User: The target is an Abi family protein from an Acidimicrobiales bacterium: MTDQPFEYTDERVAGLIEAMSPTRFATYLAAAGTETAALKLYTWNTAASSAFYGPLQTLEVTLRNAVHGALSTSRGARWFDDGQLLRPAEIRMVGDATQHLHDLGKQPTPGRVVAELSYGFWVALFANAYDTTIWRTDLHKLFTPRVKNRHGLHDTLDRLRTLRNRIAHHEPIFQRKLEDDYRRIRNIVGFLSLPTLAWLDHHSTVPSTISVAPGATTSF

The starting design is a 93-residue minibinder: MEEVFDRIESRDELSMEQYREFLDRLWRMYDNTTDPAILERIEAASEAIVRKLKRALRDGDLSLDAREWLEFFLESAQGLRDDARAKRRRLAQ

Predicted structure:
């Protein structure tokens, strides 16, 4: 990183806009008002997206392992193979994960299959379709103290899935209430694991990154 | 067992760690008992926790984080109170 701020000369601004699609740049231009301000907003969006990667990964890994641990204890290490437990969409996701491991020449051990399943698979297990078969029997106990409001928890997890997907697809997030998003990540991680929350709090750059107003000078 | 009930009753205010610890312990006791007398005590302790939480939420100058944690604890405490009451009534039939 240089000691000098990036200089937005006419030539550089034109080149950066050309490198972006007109549709992508137009979103930032509409929000920021001028071409240079739009590029600074794009830079800020990149910094915020980068900062959220660690917290979102922490949430996903923590949730996945807690759910898998509980279901393994109550239903066995290959609980995800039970066609009487899972609905068709989740059965297909397990099948796709297993096929991908096979294509890579890997034995589909429970740990490997679980690692292949997306965040969306784990969020789906909190939906109403699994209220009596998974939530009431296993998942409501994962949070300390015990959670009674499955619907509220599922809604929160699904909103964070949307954030995660926008970041993965390089889409704008600057219009979201990112402070609320971060607080929700922290709170769910804390309900699952206080040591993990302490570790997340120590390492996260989200608070410092998003305390700077969208479009203000920042780095990524 | 008796220590957790005494600690809840002896304090006007609880820390965030204490709310989490006491609710976790009371839920474990709830899971492991069929004794109506113990369930009645769990119900009473949960109600005491509900009152403390409602007071903290009403009177406190709370950050958004602290408010959300206390609201989470309140939901859990209300659920435990109601579940303990229901279990005790079922056992009385």
């Amino acid at each position: 990183m240089t000691d000098q701020p990036f200089e937005y000369t006419d030539e550089r601004v034109a080149g950066l806009i050309e490198a972006m699609s007109p549709t992508r740049f137009a979103t930032y231009l509409a929000a920021a008002g001028t071409e240079t301000a739009a590029l600074k907003l794009y830079t800020w969006n990149t910094a915020a997206s980068s900062a959220f990667y660690g917290p979102l990964q922490t949430l996903e890994v923590t949730l996945r392992n807690a759910v898998h641990g509980a279901l393994s204890t109550s239903r066995g290490a290959r609980w995800f193979d039970d066609g009487q437990l899972l609905r068709p969409a989740e059965i297909r996701m397990v099948g796709d994960a297993t096929q991908h491991l096979h294509d890579l020449g890997k034995q589909p051990t429970p740990g490997r299959v679980v690692a292949e399943l997306s965040y969306g698979f784990w969020v789906a297990l909190f939906a109403n379709a699994y209220d009596t078969t998974i939530w009431r029997t296993d998942l409501h106990k994962l949070f300390t103290p015990r959670v009674k409001n499955r619907h509220g928890l599922h809604d929160t997890l699904d909103r964070l899935r949307t954030l995660r997907n926008r970041i993965a697809h390089h889409e704008p997030i600057f219009q979201r209430k990112l402070e609320d998003d971060y607080r929700r990540i922290r709170n769910i991680v804390g309900f699952l694991s206080l040591p993990t929350l302490a570790w997340l709090d120590h390492h996260s750059t989200v608070p410092s990154t998003i305390s700077v107003a969208p479009g203000a000078t920042t780095s990524f | 067992m008796e220590e957790v009930f005494d600690r809840i009753e002896s304090r006007d205010e609880l820390s965030m760690e204490q709310y989490r610890e006491f609710l976790d312990r009371l839920w474990r006791m709830y899971d492991n008992t069929t004794d109506p007398a113990i369930l009645e005590r769990i119900e009473a302790a949960s109600e005491a926790i509900v009152r403390k939480l409602k007071r903290a939420l009403r009177d406190g100058d709370l950050s958004l984080d602290a408010r959300e944690w206390l609201e989470f604890f309140l939901e859990s405490a209300q659920g435990l109170r109601d579940d303990a009451r229901a279990k005790r009534r079922r056992l009385a039939q």

Where do they meet?

Advisor: Binder helices 2 and 4 lie against the target's F143–N149 loop and a helical patch including R183, R186, N187, G190, F191 and L194. The structures, and every effect on binding, are computational predictions rather than measurements.

User: The first step is F72M+F73L. Binder F72 rests on target P145, V147 and F191, and F73 on P145. What happens?

Advisor: The variant is predicted to bind worse, so the starting design stays. L73 still meets P145, but M72 leaves the loop for N187 and F191. An aromatic ring may bridge loop and helix better.

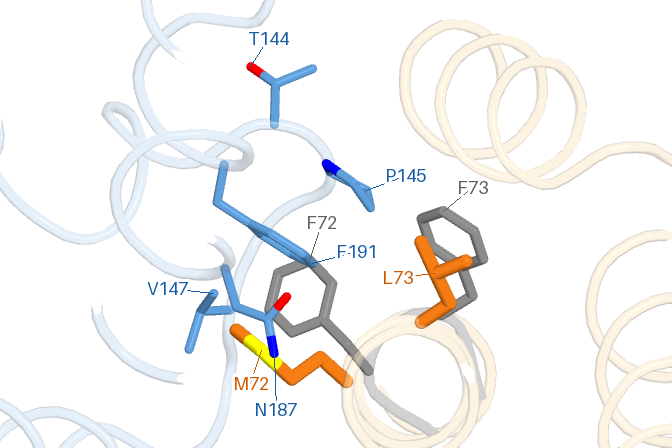
F72M+F73L near target P145, V147 and F191, with old side chains gray, new ones orange and target residues blue. In every panel, a dashed line is a polar contact in that particular model; some don't hold up in repeat predictions, and the text doesn't count them.

User: What about E68D+E75D? Binder E68 pairs with target R183 and hydrogen-bonds to N187, while E75 bonds to the N149 backbone.

Advisor: Computed binding goes up sharply, making this the best design so far. D68 keeps both polar links, and D75 bonds to the backbone of K148 as well as N149. Shorter acids may hold these links with less flexibility, though neither mutation can be credited alone.

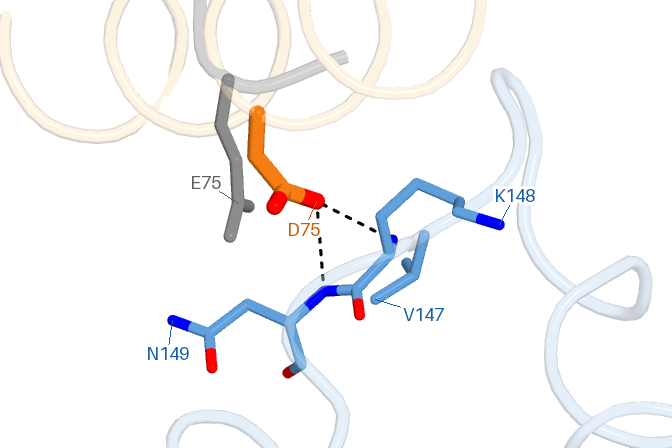
E75D beside target V147, K148 and N149.

User: From there, W27R+F72L? Binder W27 lies against target R146 and K148, and F72 now touches T144 too.

Advisor: The pair is predicted to be about neutral and is not kept. R27 sits near the like charges of R146 and K148, and L72 trades the loop for N187 while keeping F191. Both look unfavorable, so the contacts don't explain the tie.

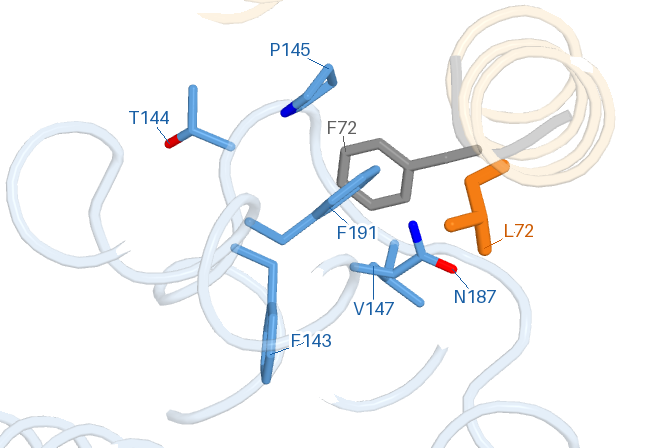
F72L among target P145, V147, N187 and F191.

User: And R20N+D31S? Binder R20 lies along target T144 and L194, and D31 forms a salt bridge with R146.

Advisor: That is predicted to bind much worse. N20 only grazes the target, and S31 offers R146 a neutral hydrogen bond. Lost reach and lost charge pairing could both matter.

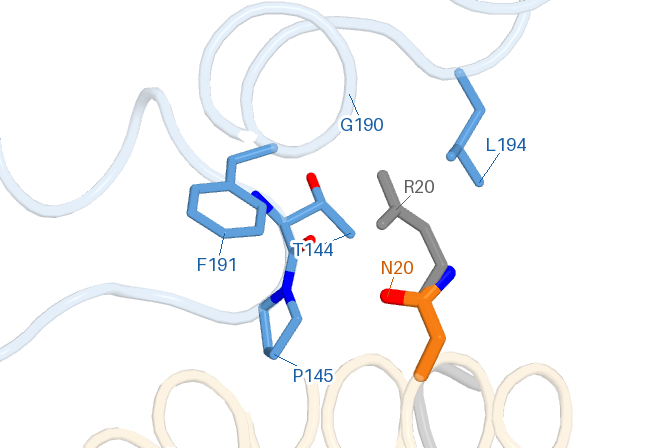
R20N near target T144, P145 and L194.

User: How does W27Y+D65Y fare? W27 covers target R146 and K148, while binder D65 touches R183 and pairs with R186.

Advisor: Computed binding drops steeply. Y27 retains only R146, and Y65 leans on R186 without a salt bridge. These arginines probably prefer an acidic neighbor.

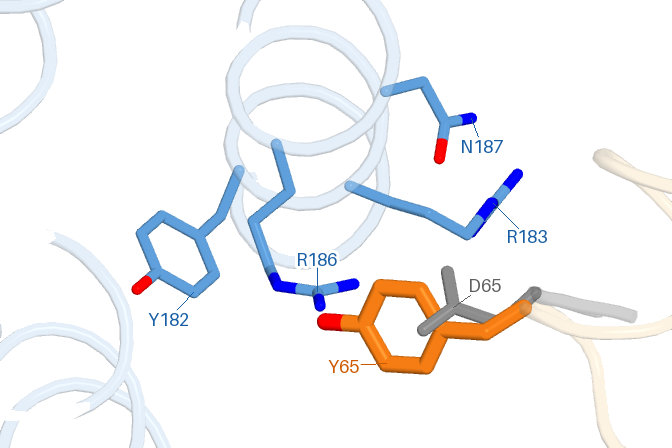
D65Y beside target R183 and R186.

User: Next is D31N+S76T. D31 pairs with target R146, and binder S76 sits on P145, bonding to the R146 backbone.

Advisor: It is predicted to be strongly deleterious, and no reliable binding arrangement emerges. Asparagine removes a charge and threonine's methyl might crowd the loop, but those explanations are conjecture.

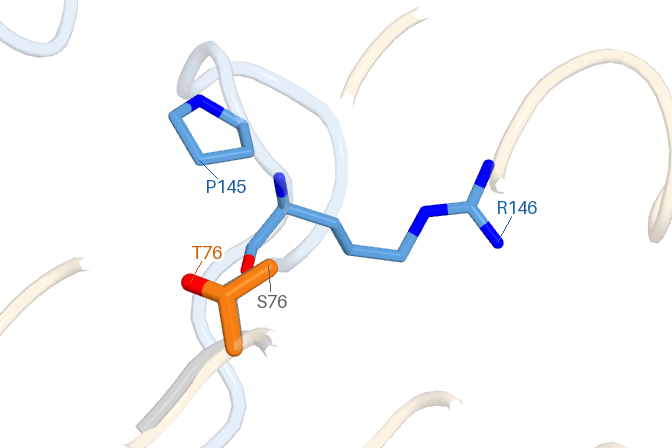
S76T laid onto the earlier design's pose, beside target P145 and R146.

User: What of F72Y+D83G? F72 spans the target's loop and F191, and binder D83 forms a salt bridge with K148.

Advisor: Computed binding goes down. Y72 keeps the packing and adds hydrogen bonds to the T144 and P145 backbone, but G83 makes no lasting contact, and binder W27 loses K148. The new bonds may not repay the cost of burying a hydroxyl and loosening K148.

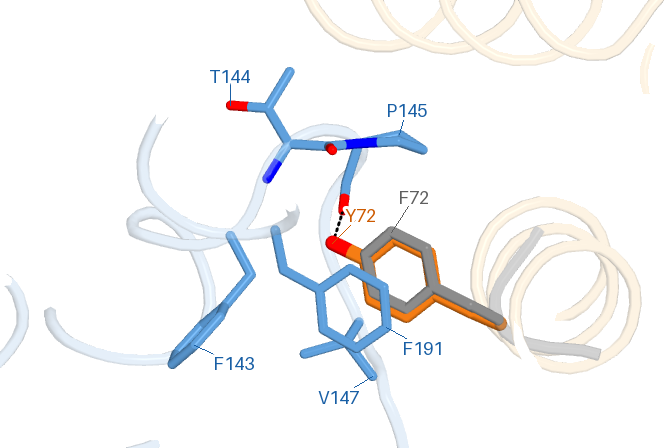
F72Y among target T144, P145, V147 and F191.

User: Then D24V+D75W? Binder D24 touches target T144, and D75 bonds to the backbone of K148 and N149.

Advisor: The design is predicted to bind far worse. V24 shifts to P145, and W75 merely rests on N149. Tryptophan cannot accept backbone hydrogen bonds as a carboxylate does, which is a likely cost.

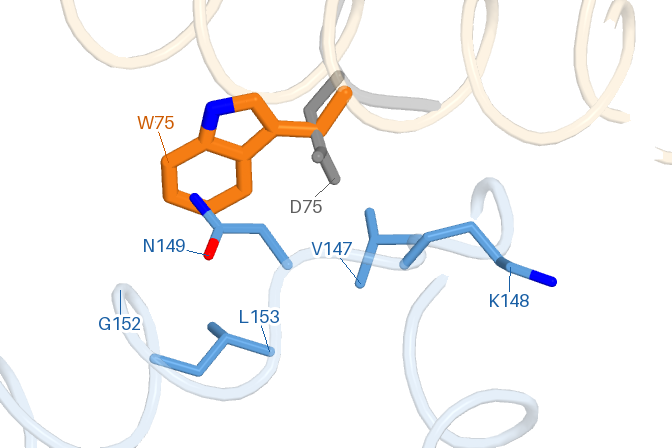
D75W beside target K148 and N149.

User: What does R20K+F73E do? R20 contacts target T144 and L194, and F73 sits against P145.

Advisor: Computed binding falls a long way. K20 makes plenty of contact, including a bond to the T144 backbone, but E73 hardly reaches P145 or F191, and binder D68 loses its bond to N187. A charge beside that nonpolar patch is a plausible problem.

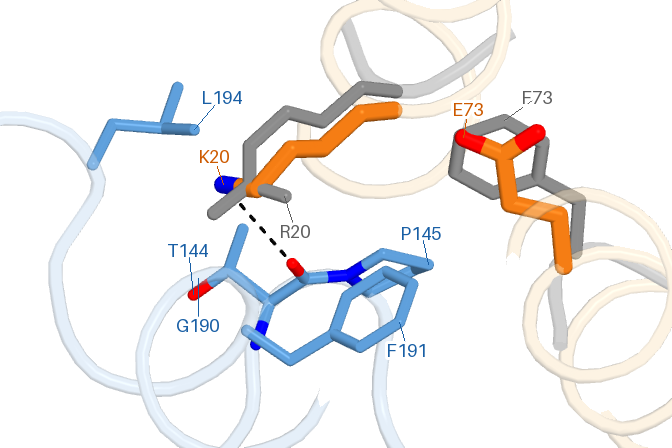
R20K+F73E near target T144, P145, F191 and L194.

User: And R20L+D83S, again changing the binder's partners for T144, L194 and K148?

Advisor: This pair is predicted to be highly deleterious. L20 lies against T144, P145 and L194, while S83 only brushes K148. The missing salt bridge may contribute, or leucine may substitute poorly for arginine's long, polar-tipped chain.

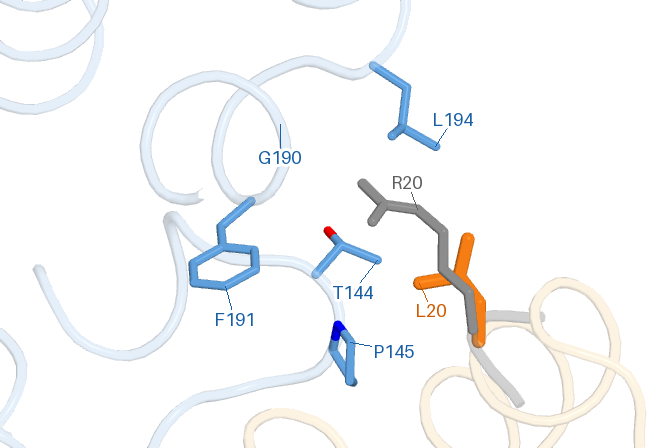
R20L beside target T144, P145 and L194.

User: How about F72Y+G79E? F72 meets the target's loop and F191, while binder G79 scarcely contacts K148.

Advisor: It is predicted to bind much worse. Y72 bonds to the P145 backbone. E79 reaches V147 and bonds to the K148 backbone, while binder D75 and W27 both lose K148. The new acid may displace existing contacts rather than add to them.

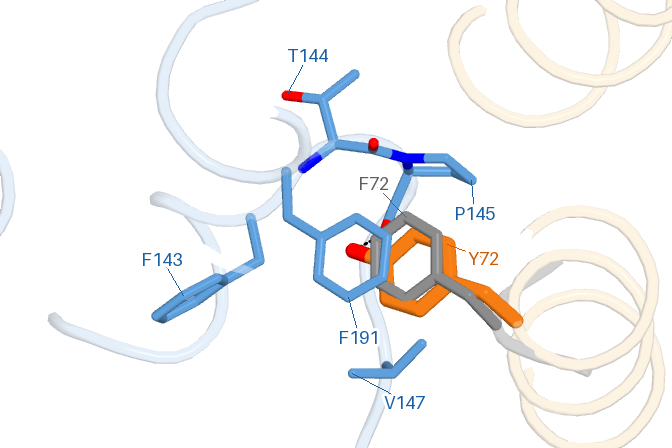
F72Y near target P145, V147 and F191.

User: Next, W69H+D83Y. Binder W69 covers target G190 and F191, and D83 pairs with K148.

Advisor: Computed binding declines. H69 keeps only F191, and Y83 skims H140, although binder D82 takes over the K148 salt bridge. A smaller ring probably covers less of the flat surface at G190.

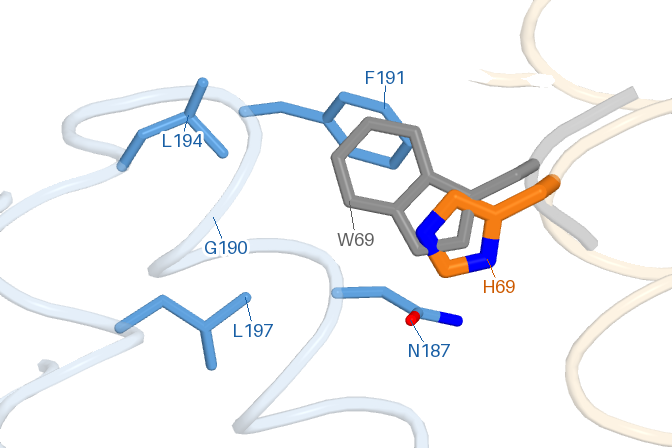
W69H near target G190 and F191.

User: What about D65W+F72L? D65 pairs with target R186, and F72 bridges the loop and F191.

Advisor: The prediction is strongly deleterious. W65 lies against R183 and R186 without pairing charges, and L72 again leaves the loop. Since F72L was tolerated alongside W27R, suspicion falls more on losing the acid.

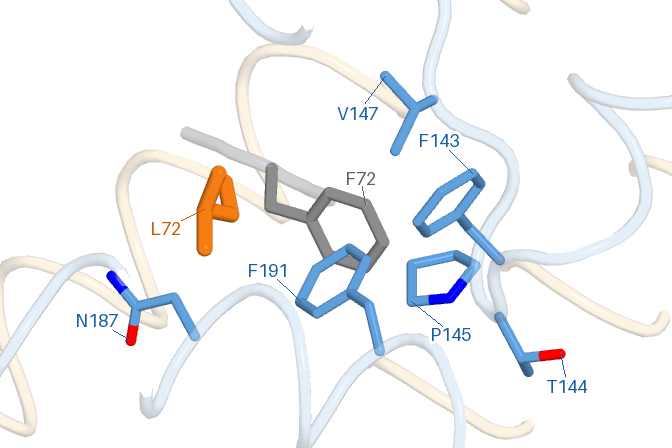
F72L near target P145, V147, N187 and F191.

User: And L64F+G79T? Binder L64 rests on target R183, and G79 just grazes K148.

Advisor: This is predicted to bind far worse, with no dependable placement on the target. A rigid ring may fit poorly at 64, or branched threonine may disturb helix 4, but there are no trustworthy contacts to decide.

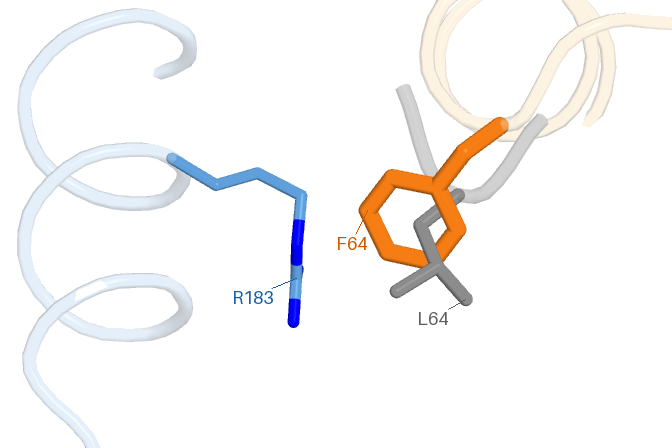
L64F beside target R183.

User: What happens with R7E+F72W? Binder R7, in helix 1, has no stable target contact, and F72 touches T144, P145, V147 and F191.

Advisor: Computed binding goes up, giving a new best design so far. W72 reaches F143 and L153 while keeping V147 and F191, so the larger ring probably fills this hydrophobic pocket better. E7 remains out of contact, though an indirect charge effect is possible.

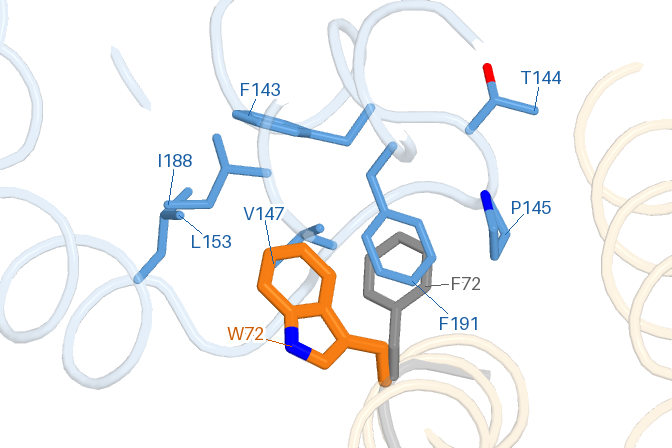
F72W among target F143, V147, L153 and F191.

User: Building on that, L64M+G79F? L64 still meets target R183, and G79 is barely within reach of K148.

Advisor: It is predicted to be beneficial, and both mutations are kept. M64 stays on R183, while F79 spreads across H140, R146, V147 and K148. That added surface plausibly outweighs the loss of binder D83's salt bridge and W27's contact with K148.

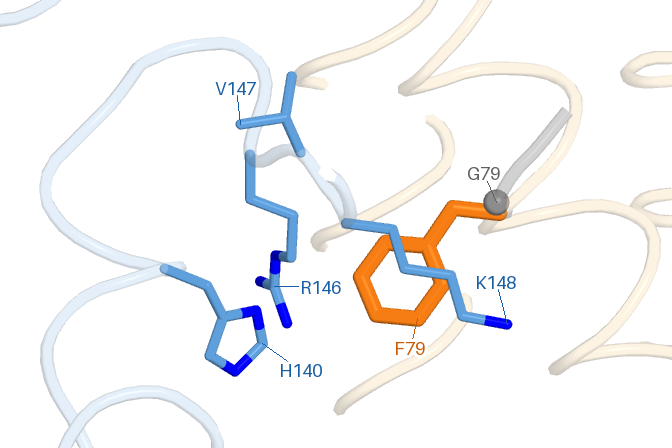
G79F against target H140, R146, V147 and K148.

User: And M64W+S76T? M64 lies on target R183, and S76 touches P145 and bonds to the R146 backbone.

Advisor: Computed binding drops sharply, with no credible bound structure. The same happened with S76T and with a ring at 64 in earlier steps, so either could be responsible.

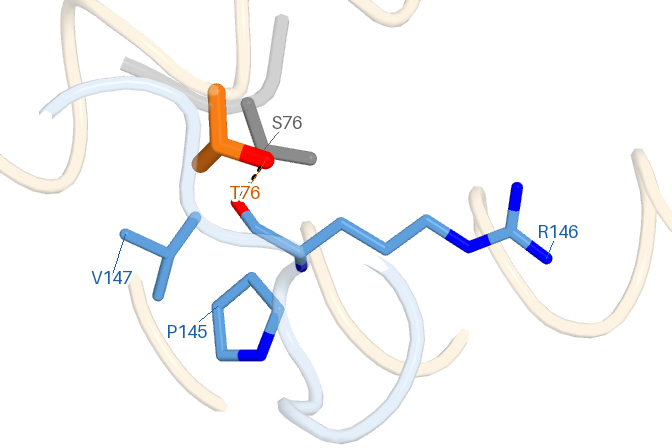
S76T beside target P145, R146 and V147.

User: Which design comes out best overall?

Advisor: The one carrying R7E+L64M+E68D+F72W+E75D+G79F. It has a confidently modelled interface and is predicted to bind far better than the start: MEEVFDEIESRDELSMEQYREFLDRLWRMYDNTTDPAILERIEAASEAIVRKLKRALRDGDLSMDARDWLEWFLDSAQFLRDDARAKRRRLAQ

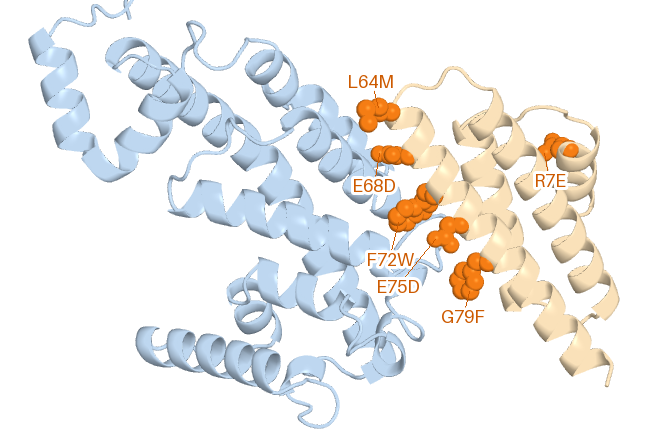
The final complex, with the target pale blue, the binder pale orange and side chains that differ from the start as orange spheres.

User: So what does this target want from a binder?

Advisor: The predictions favor an aromatic center with acidic edges. Binder W69 covers target G190 and F191, W72 fills the pocket by F143 and V147, F73 meets P145, and F79 lies across H140 and the loop. Around them, D31, D65 and D68 pair with target R146, R186 and R183, while D75 and the small S76 bond to the loop backbone. Arginine at 20, along target T144 and L194, and flexible methionine at 64 complete the favored set.

The predictions discourage removing those acids, putting a charge at 73 or 79, tyrosine at 72, a ring at 64 and threonine at 76. Every step changes two residues, so these preferences are inferred from pairs.